# Side-chain substitutions in a minibinder against an MmcQ/YjbR family protein

The target was an MmcQ/YjbR family DNA-binding protein from Actinomycetes.

Target sequence: MTPEQVREFALAMPEAVEQETWGHPTFRVRDRIFASTSADGVVAIIRASKEDQAELMAADPETYDPADYFGRYGWVRAQLASADPDEIRELVVEGWRRAAPKRLVARYDGTPARTPGR

Starting minibinder, 92 residues: MTFEEVLKEKLKERGITDFEIIDSKVKKIKGRDVAAFKIIQPNEPDVPDFYMVVKDDNGEWHVDFIGDNEMIQSEEELNDALEENYPYMISR

In silico complex, binder last:
Amino acid sequence: MTPEQVREFALAMPEAVEQETWGHPTFRVRDRIFASTSADGVVAIIRASKEDQAELMAADPETYDPADYFGRYGWVRAQLASADPDEIRELVVEGWRRAAPKRLVARYDGTPARTPGR
Amino acid sequence: MTFEEVLKEKLKERGITDFEIIDSKVKKIKGRDVAAFKIIQPNEPDVPDFYMVVKDDNGEWHVDFIGDNEMIQSEEELNDALEENYPYMISR
């Protein structure tokens, strides 16, 4: 998959904005970072829980490992060359849920799906 | 301008105007004063955000989010976040 697909998934989230930081995109809701892509487009860094990080690494250790600094907080690094786009999309949505205000998450969960199943 | 005034100005530019500063610290990193602010927003009082404020050698102010309460739960983790973000805040 590509970094442009990660960007599309992130910017589909309510109130999500892209902010370039030191030559690479970060994706934020109310200024809280929930995803980013590396400057060379090889990896994505996605906000997750320690439990989800451990499960992802156990299931697909070639794709997922801890993010460098933020990995100690459960953030996951995904190798985009081997990543499944549907799984990455779900991780981006969950990262956004962790970052977004509770009222915004509640509105998202209550909004009828215009696109199939997501 | 004070560190706090800069924080408020920069957050206003990002659409964040209704927040409360619940803690602040100033540290020296490589001889430079660096401020850390812990803030809460009214509709998210249980999710504090941490911001870093620093003035570079050119007199330009830099402000950014450096973590939240899931990432920063101790003084040591706050110090780590400040040191990790420092080179990115200072470089152009």
């Amino acid at each position: 998959m590509t970094p442009e697909q990660v960007r599309e998934f992130a910017l589909a989230m309510p109130e999500a904005v892209e902010q370039e930081t030191w030559g690479h995109p970060t994706f934020r809701v109310r200024d809280r970072i929930f995803a980013s892509t590396s400057a060379d487009g090889v990896v994505a860094i996605i906000r997750a829980s320690k439990e989800d990080q451990a499960e992802l690494m156990a299931a697909d250790p070639e794709t997922y490992d801890p993010a460098d600094y933020f990995g100690r907080y459960g953030w996951v690094r995904a190798q985009l060359a081997s990543a499944d786009p549907d799984e990455i999309r779900e991780l981006v949505v969950e990262g956004w849920r962790r970052a977004a205000p509770k009222r915004l998450v509640a509105r998202y969960d209550g909004t009828p799906a215009r696109t199939p199943g997501r | 301008m004070t560190f706090e005034e800069v924080l408020k100005e920069k957050l206003k530019e990002r659409g964040i105007t209704d927040f409360e500063i619940i803690d602040s610290k100033v540290k020296k990193i490589k001889g430079r004063d660096v401020a850390a602010f812990k803030i809460i927003q009214p509709n998210e009082p249980d999710v504090p955000d941490f911001y870093m404020v620093v003035k570079d050698d050119n007199g330009e102010w830099h402000v950014d989010f450096i973590g939240d309460n899931e990432m920063i739960q101790s003084e040591e983790e706050l110090n780590d976040a400040l040191e990790e973000n420092y080179p990115y805040m200072i470089s152009r």

All structures and outcomes described here were predicted by computation, and none was measured.

## Variant 1: S91K

S91K brought essentially no change in predicted binding. Ser91, in a loop near the binder's C-terminus, only grazed the target's Trp22, and lysine did the same. The added length and positive charge found no new partner, so the starting design remained the incumbent, the best design so far.

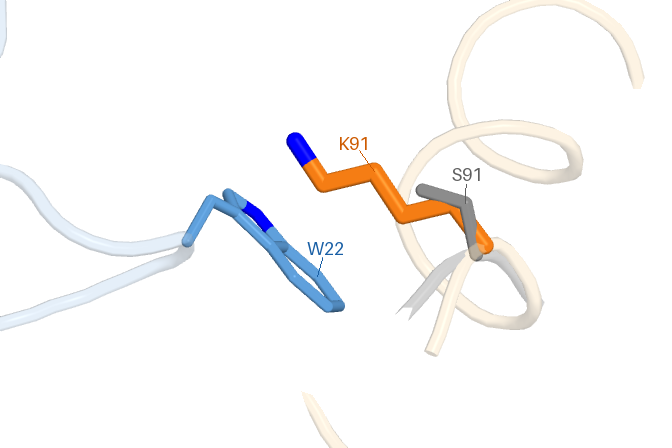
S91K beside target Trp22, with the old binder laid onto the new pose, the old side chain in gray, the new one in orange and the target residue in blue. Here and below, any dashes link polar atoms that lie close in one sampled model; the text follows the consensus of the predictions, so the two can differ.

## Variant 2: L11H

The predicted consequence of L11H was preserved binding. Leu11, in the binder's first helix, made only marginal contact with target Asp31. Histidine can donate a hydrogen bond to a carboxylate, but here it stayed as peripheral as the leucine, and the substitution was not kept.

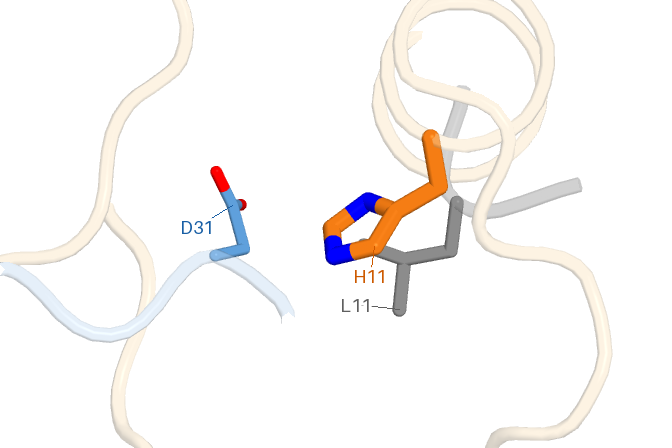
L11H and target Asp31.

## Variant 3: F65W

F65W probably left the binder holding the target far more tightly, as modelled. Phe65, on the binder's fourth strand, had rested against target Arg32. Tryptophan kept that contact and also reached target Ile33. Its larger ring system presumably covered more nonpolar surface, spanning the arginine side chain and the neighboring isoleucine. This variant became the incumbent.

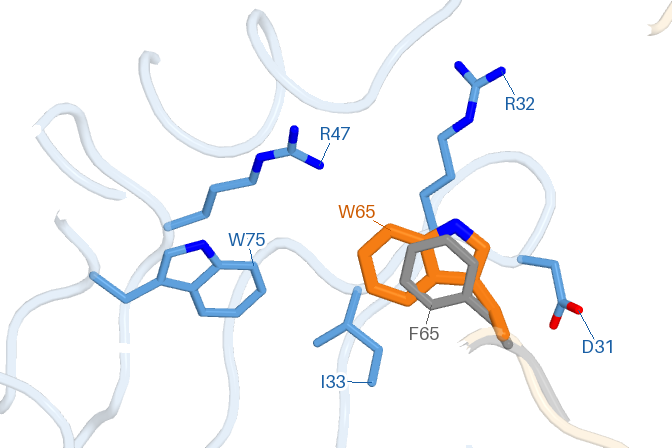
F65W among target Asp31, Arg32, Ile33, Arg47 and Trp75.

## Variant 4: E84Y

The binder carrying E84Y far outperformed the incumbent in computed binding. Glu84, in the binder's second helix, had lain against target Tyr69 alone, whereas tyrosine met Trp22, Tyr69 and Phe70. An aromatic ring likely suited this aromatic patch better than a carboxylate, which is costly to withdraw from water. Elsewhere, the backbone of binder Met71 gained a hydrogen bond to target Tyr73, and binder Arg92 lost its contact with Trp22. E84Y was carried forward with F65W.

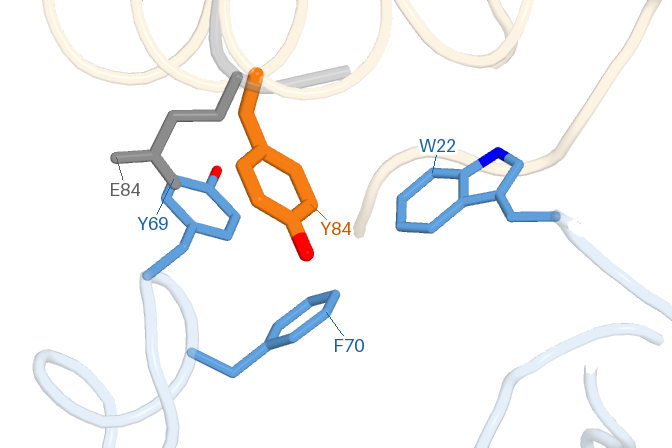
E84Y with target Trp22, Tyr69 and Phe70.

## Variant 5: A81M

According to the prediction, A81M made the binder no better or worse at holding the target. Ala81, in the binder's second helix, had scarcely reached target Tyr69, while methionine nestled against Tyr69, Phe70 and Tyr73. Binder Met71, however, lost its own contact with Phe70, so one methionine may partly have taken the other's place. The incumbent stood.

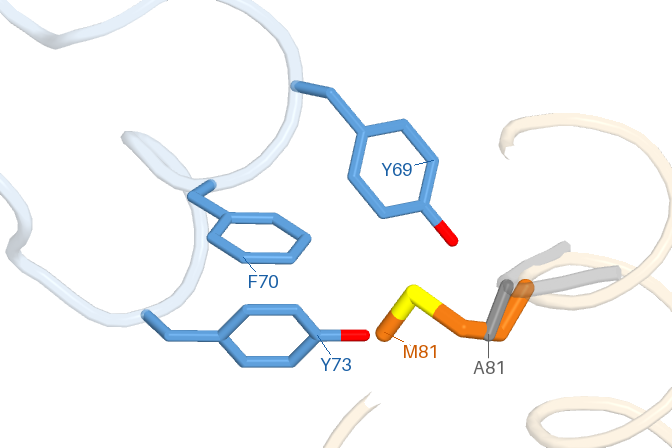
A81M facing target Tyr69, Phe70 and Tyr73.

## Variant 6: Y88W

Y88W gave no appreciable change in modelled binding. Tyr88, in the binder's second helix, lay against target Trp22, as did the tryptophan that replaced it. Unlike the larger ring at binder position 65, this one reached no additional residue, and it was set aside.

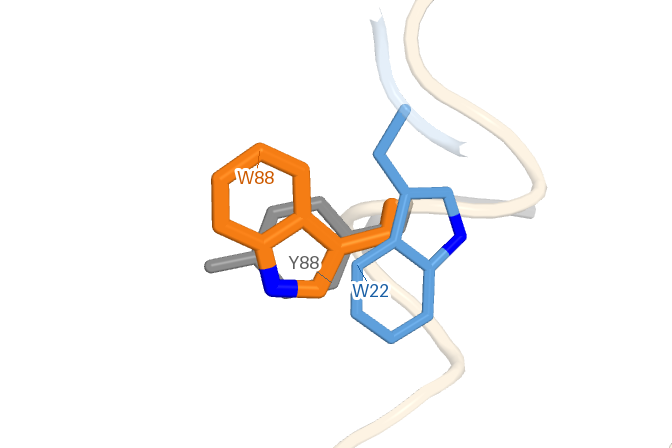
Y88W next to target Trp22.

## Variant 7: Y88E

The computed consequence of Y88E was weakened binding. Glutamate still leaned on target Trp22, so the contacts alone did not explain the loss. Plausibly, a charged group made a poorer neighbor for the largely nonpolar indole than the tyrosine ring had. The binder retained Tyr88.

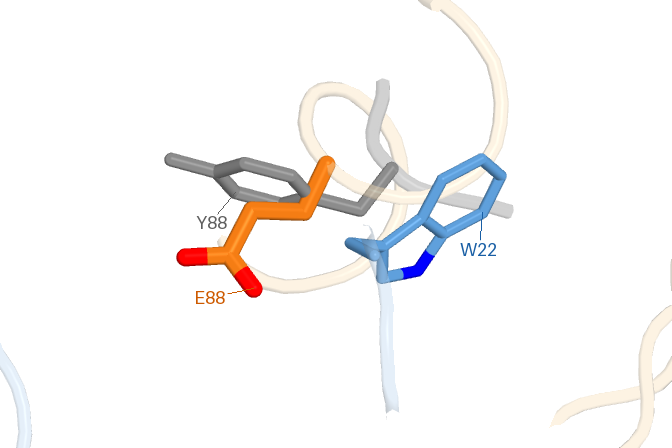
Y88E alongside target Trp22.

## Variant 8: D68A

D68A was expected to leave the binder attached about as tightly as before. Asp68, on the binder's fourth strand, had formed a salt bridge with target Arg47, which alanine hardly touched. Meanwhile, binder Trp65 gained contact with target Trp75. Either that contact compensated or the bridge had been worth little, as is common for ion pairs exposed to water. The substitution was not adopted.

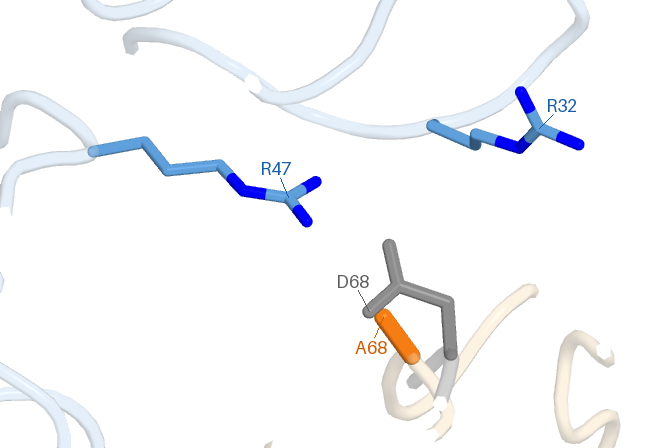
D68A with target Arg32 and Arg47.

## Variant 9: Q41F

The variant bearing Q41F surpassed the incumbent in predicted binding. Gln41, in a binder loop, had only brushed target Arg30, whereas phenylalanine packed against it. Binder Glu44 and Asp49 also gained salt bridges to Arg30. Aromatic rings pair well with the long, flat-ended side chain of arginine, and this one may have steadied it within reach of both carboxylates. The incumbent became F65W+E84Y+Q41F.

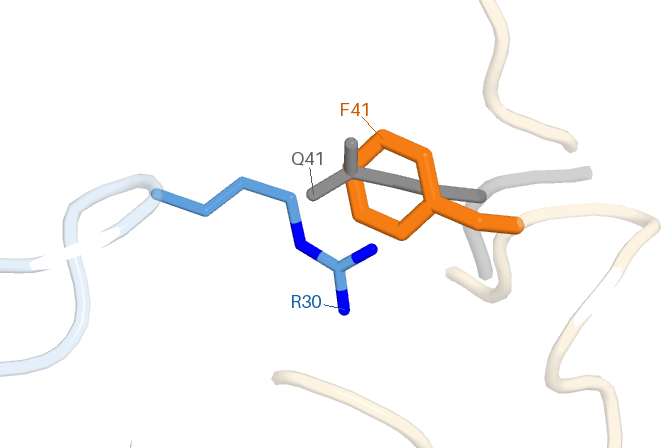
Q41F beside target Arg30.

## Variant 10: Y88L

In the prediction, Y88L neither improved nor impaired the binder's hold. Leucine preserved both the packing against target Trp22 and the hydrogen bond that the binder backbone at this position made to it. An aliphatic side chain apparently served as well as a ring, but with no gain the incumbent stayed.

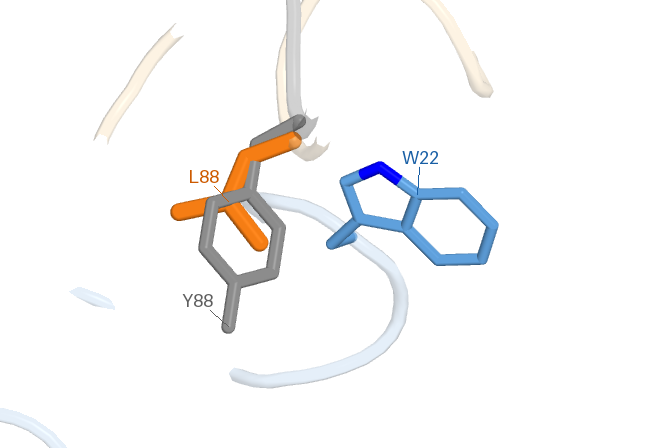
Y88L and target Trp22.

## Variant 11: D49E

D49E yielded a far worse predicted binder. Asp49, on the binder's third strand, formed salt bridges with target Arg30 and Arg32 and also lay against Arg32. Glutamate retained all of these contacts, but the backbone of binder Val47 lost its hydrogen bond to Arg32. The extra methylene may have displaced the arginine, showing how a substitution can conserve charge yet disturb geometry. Asp49 was retained.

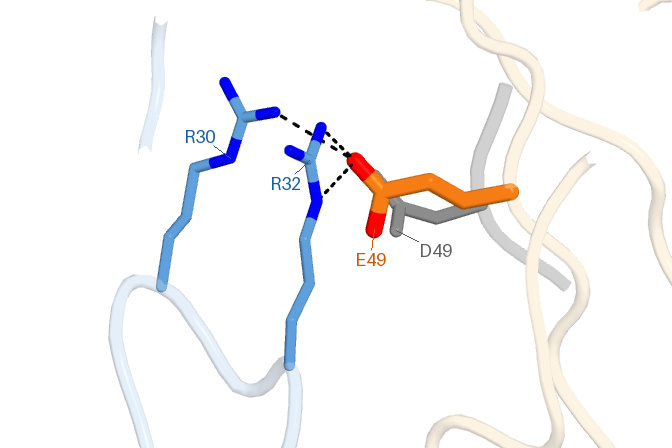
D49E with target Arg30 and Arg32.

## Variant 12: R14E

The modelled result of R14E was that binding held steady. Arg14, in the binder's first helix, had formed a salt bridge with target Asp31 while sitting near the like charge of target Arg28. Glutamate gave up both and placed its own negative charge near Asp31. Tolerance of this reversal suggested that charge here mattered little, and the incumbent was unchanged.

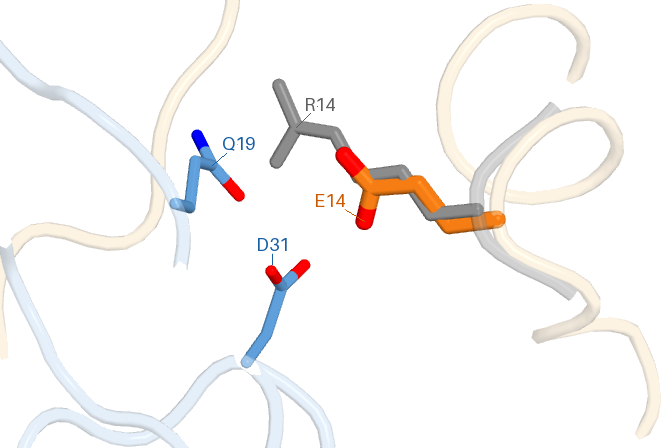
R14E near target Gln19 and Asp31.

## Variant 13: D49L

D49L probably left the binder holding the target less tightly, by the computed comparison. Leucine still touched target Arg32 but could not form the aspartate's salt bridges to Arg30 and Arg32. Binder Phe41 also lost its packing against Arg30, and binder Val47 its backbone hydrogen bond to Arg32.

Both replacements of Asp49 thus broke that hydrogen bond, suggesting that aspartate helped organize the site. The contacts did not explain why leucine cost less than glutamate. The substitution was discarded.

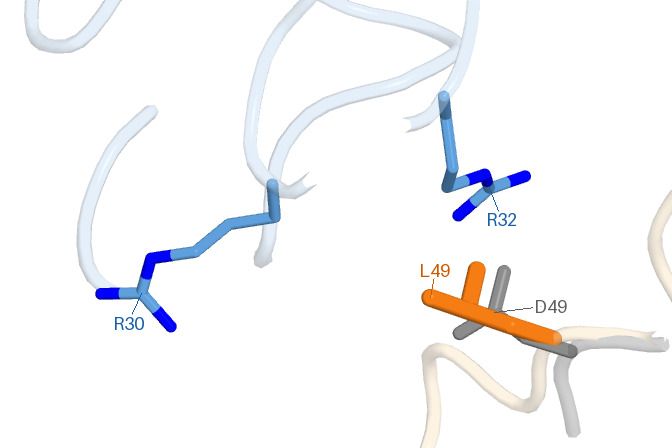
D49L facing target Arg30 and Arg32.

## Variant 14: R14P

The binder carrying R14P matched the incumbent in predicted binding. Proline lost the salt bridge to target Asp31 and only skimmed that residue, but it also removed the positive charge near target Arg28. As with glutamate, the result implied that binder Arg14 made little net contribution. Proline, which tends to disrupt helices, was not carried forward.

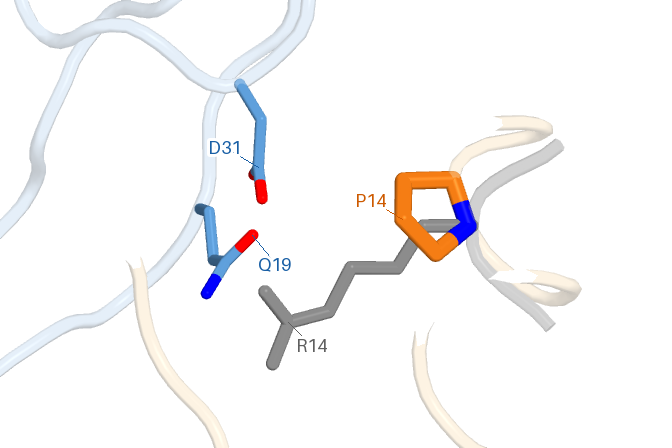
R14P with target Gln19 and Asp31.

## Variant 15: Y84D

According to the prediction, Y84D made the binder worse at holding the target. In the incumbent, Tyr84 rested on target Tyr69 and Phe70. Aspartate kept Tyr69, lost Phe70 and formed a salt bridge with target Arg72.

Binder Asp80 and Tyr88 gained packing against Arg72 and Tyr69, respectively, while binder Tyr51 lost its packing against target Asp31 and binder Met71 its backbone hydrogen bond to target Tyr73. Since both acidic residues fared worse than tyrosine, covering the aromatic patch seemed worth more than an ion pair. Tyr84 stayed.

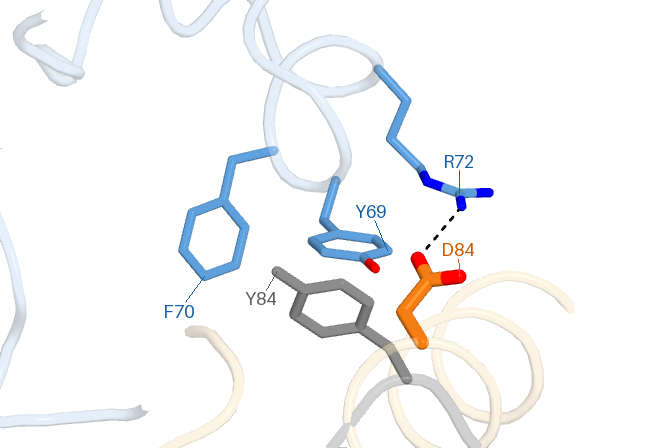
Y84D among target Tyr69, Phe70 and Arg72.

## Variant 16: E77D

E77D produced no real change in computed binding. Glu77, in the binder's second helix, lay at the fringe of target Tyr69 and Tyr73, and the shorter aspartate grazed only Tyr73. There was apparently little to lose, and the incumbent remained.

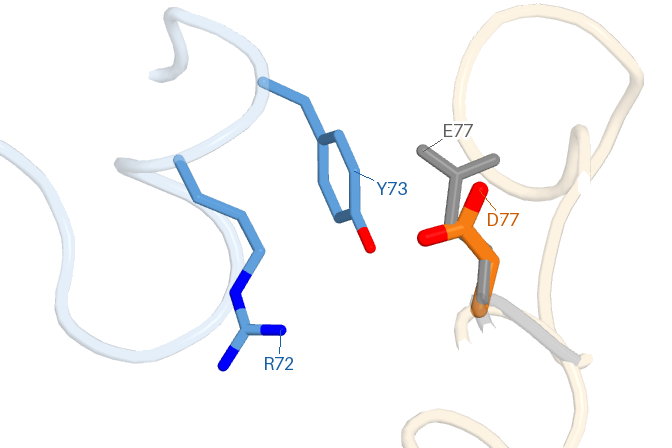
E77D near target Arg72 and Tyr73.

## Variant 17: Y88F

The expected consequence of Y88F was preserved binding. Phenylalanine still lay against target Trp22, although the backbone hydrogen bond to that residue disappeared. Neither this bond nor the tyrosine hydroxyl seemed essential, consistent with a position that mainly needed nonpolar bulk. The substitution was not kept.

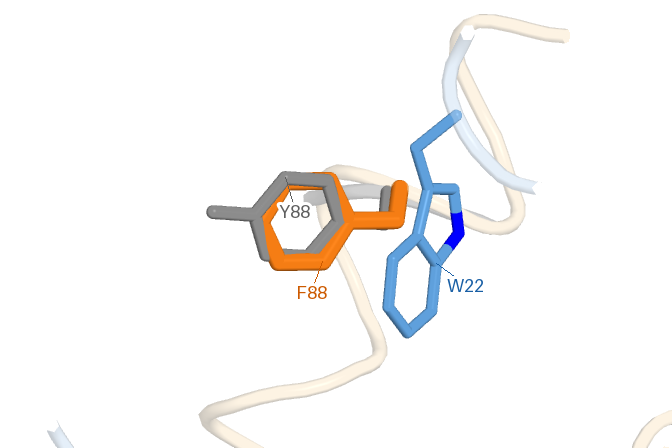
Y88F beside target Trp22.

## Variant 18: N85Y

As modelled, N85Y probably left the binder gripping the target just as tightly. Asn85, in the binder's second helix, had made only glancing contact with target Trp22. Tyrosine settled against it, but binder Asp49 lost its salt bridge to target Arg30. The gain and loss may have cancelled, and the incumbent stood.

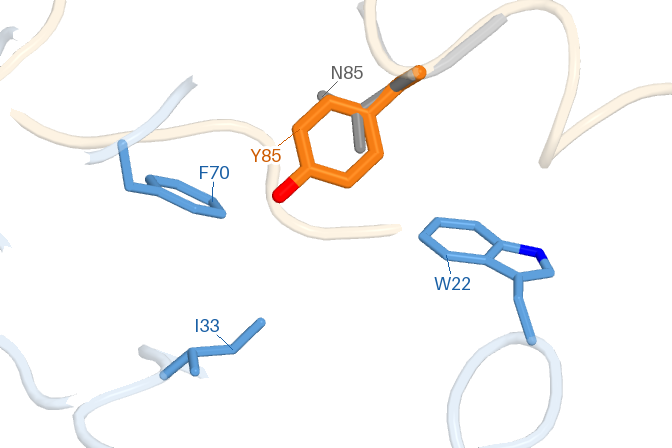
N85Y with target Trp22, Ile33 and Phe70.

## Variant 19: E77R

The variant with E77R roughly equalled the incumbent in predicted binding. Where glutamate had only brushed target Tyr69 and Tyr73, arginine packed against Tyr73. It also brought a positive charge close to target Arg72, and binder Met71 lost its backbone hydrogen bond to Tyr73. These costs may have offset any benefit, and the substitution was left out.

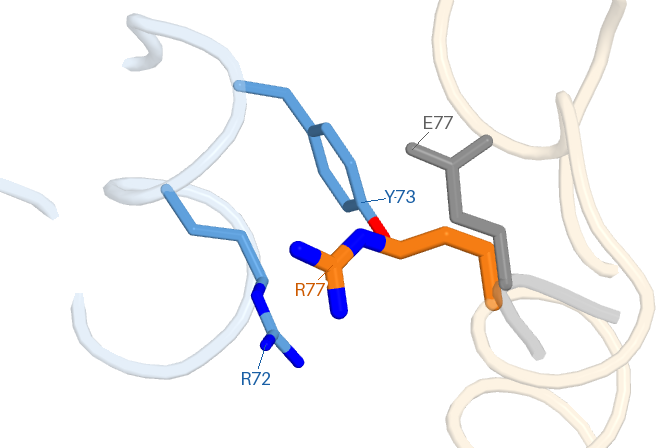
E77R next to target Arg72 and Tyr73.

## The final design

The best design overall was F65W+E84Y+Q41F. Its predicted binding was far better than that of the starting design, and its interface was modelled with confidence.

Final sequence: MTFEEVLKEKLKERGITDFEIIDSKVKKIKGRDVAAFKIIFPNEPDVPDFYMVVKDDNGEWHVDWIGDNEMIQSEEELNDALEYNYPYMISR

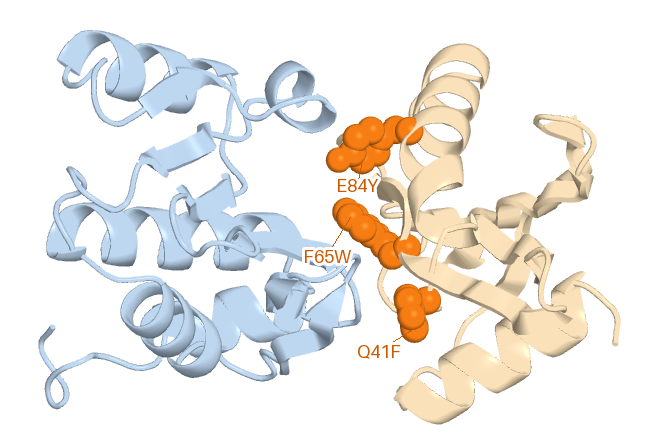
The whole final complex, with the target in pale blue, the binder in pale orange and the side chains of F65W+E84Y+Q41F as orange spheres.

## What this target wants from a binder

Against the target segment from Arg30 to Ile33, the predictions favored aromatic packing together with a precisely sized acid. Binder Trp65 covered target Asp31, Arg32 and Ile33, binder Phe41 lay against Arg30, and binder Asp49 paired with both arginines.

Against the target's aromatic patch, they favored tyrosine at binder position 84, facing Tyr69 and Phe70. Binder position 88 called for a bulky, largely nonpolar side chain on target Trp22, with tyrosine, tryptophan, phenylalanine and leucine serving about equally.

The substitutions tried at binder positions 11, 14, 68, 77, 81, 85 and 91 made little predicted difference, even when they removed a salt bridge or added packing. The changes to avoid, according to the predictions, were placing an acid at binder position 84 or 88 and exchanging binder Asp49 for a longer acid or a nonpolar side chain.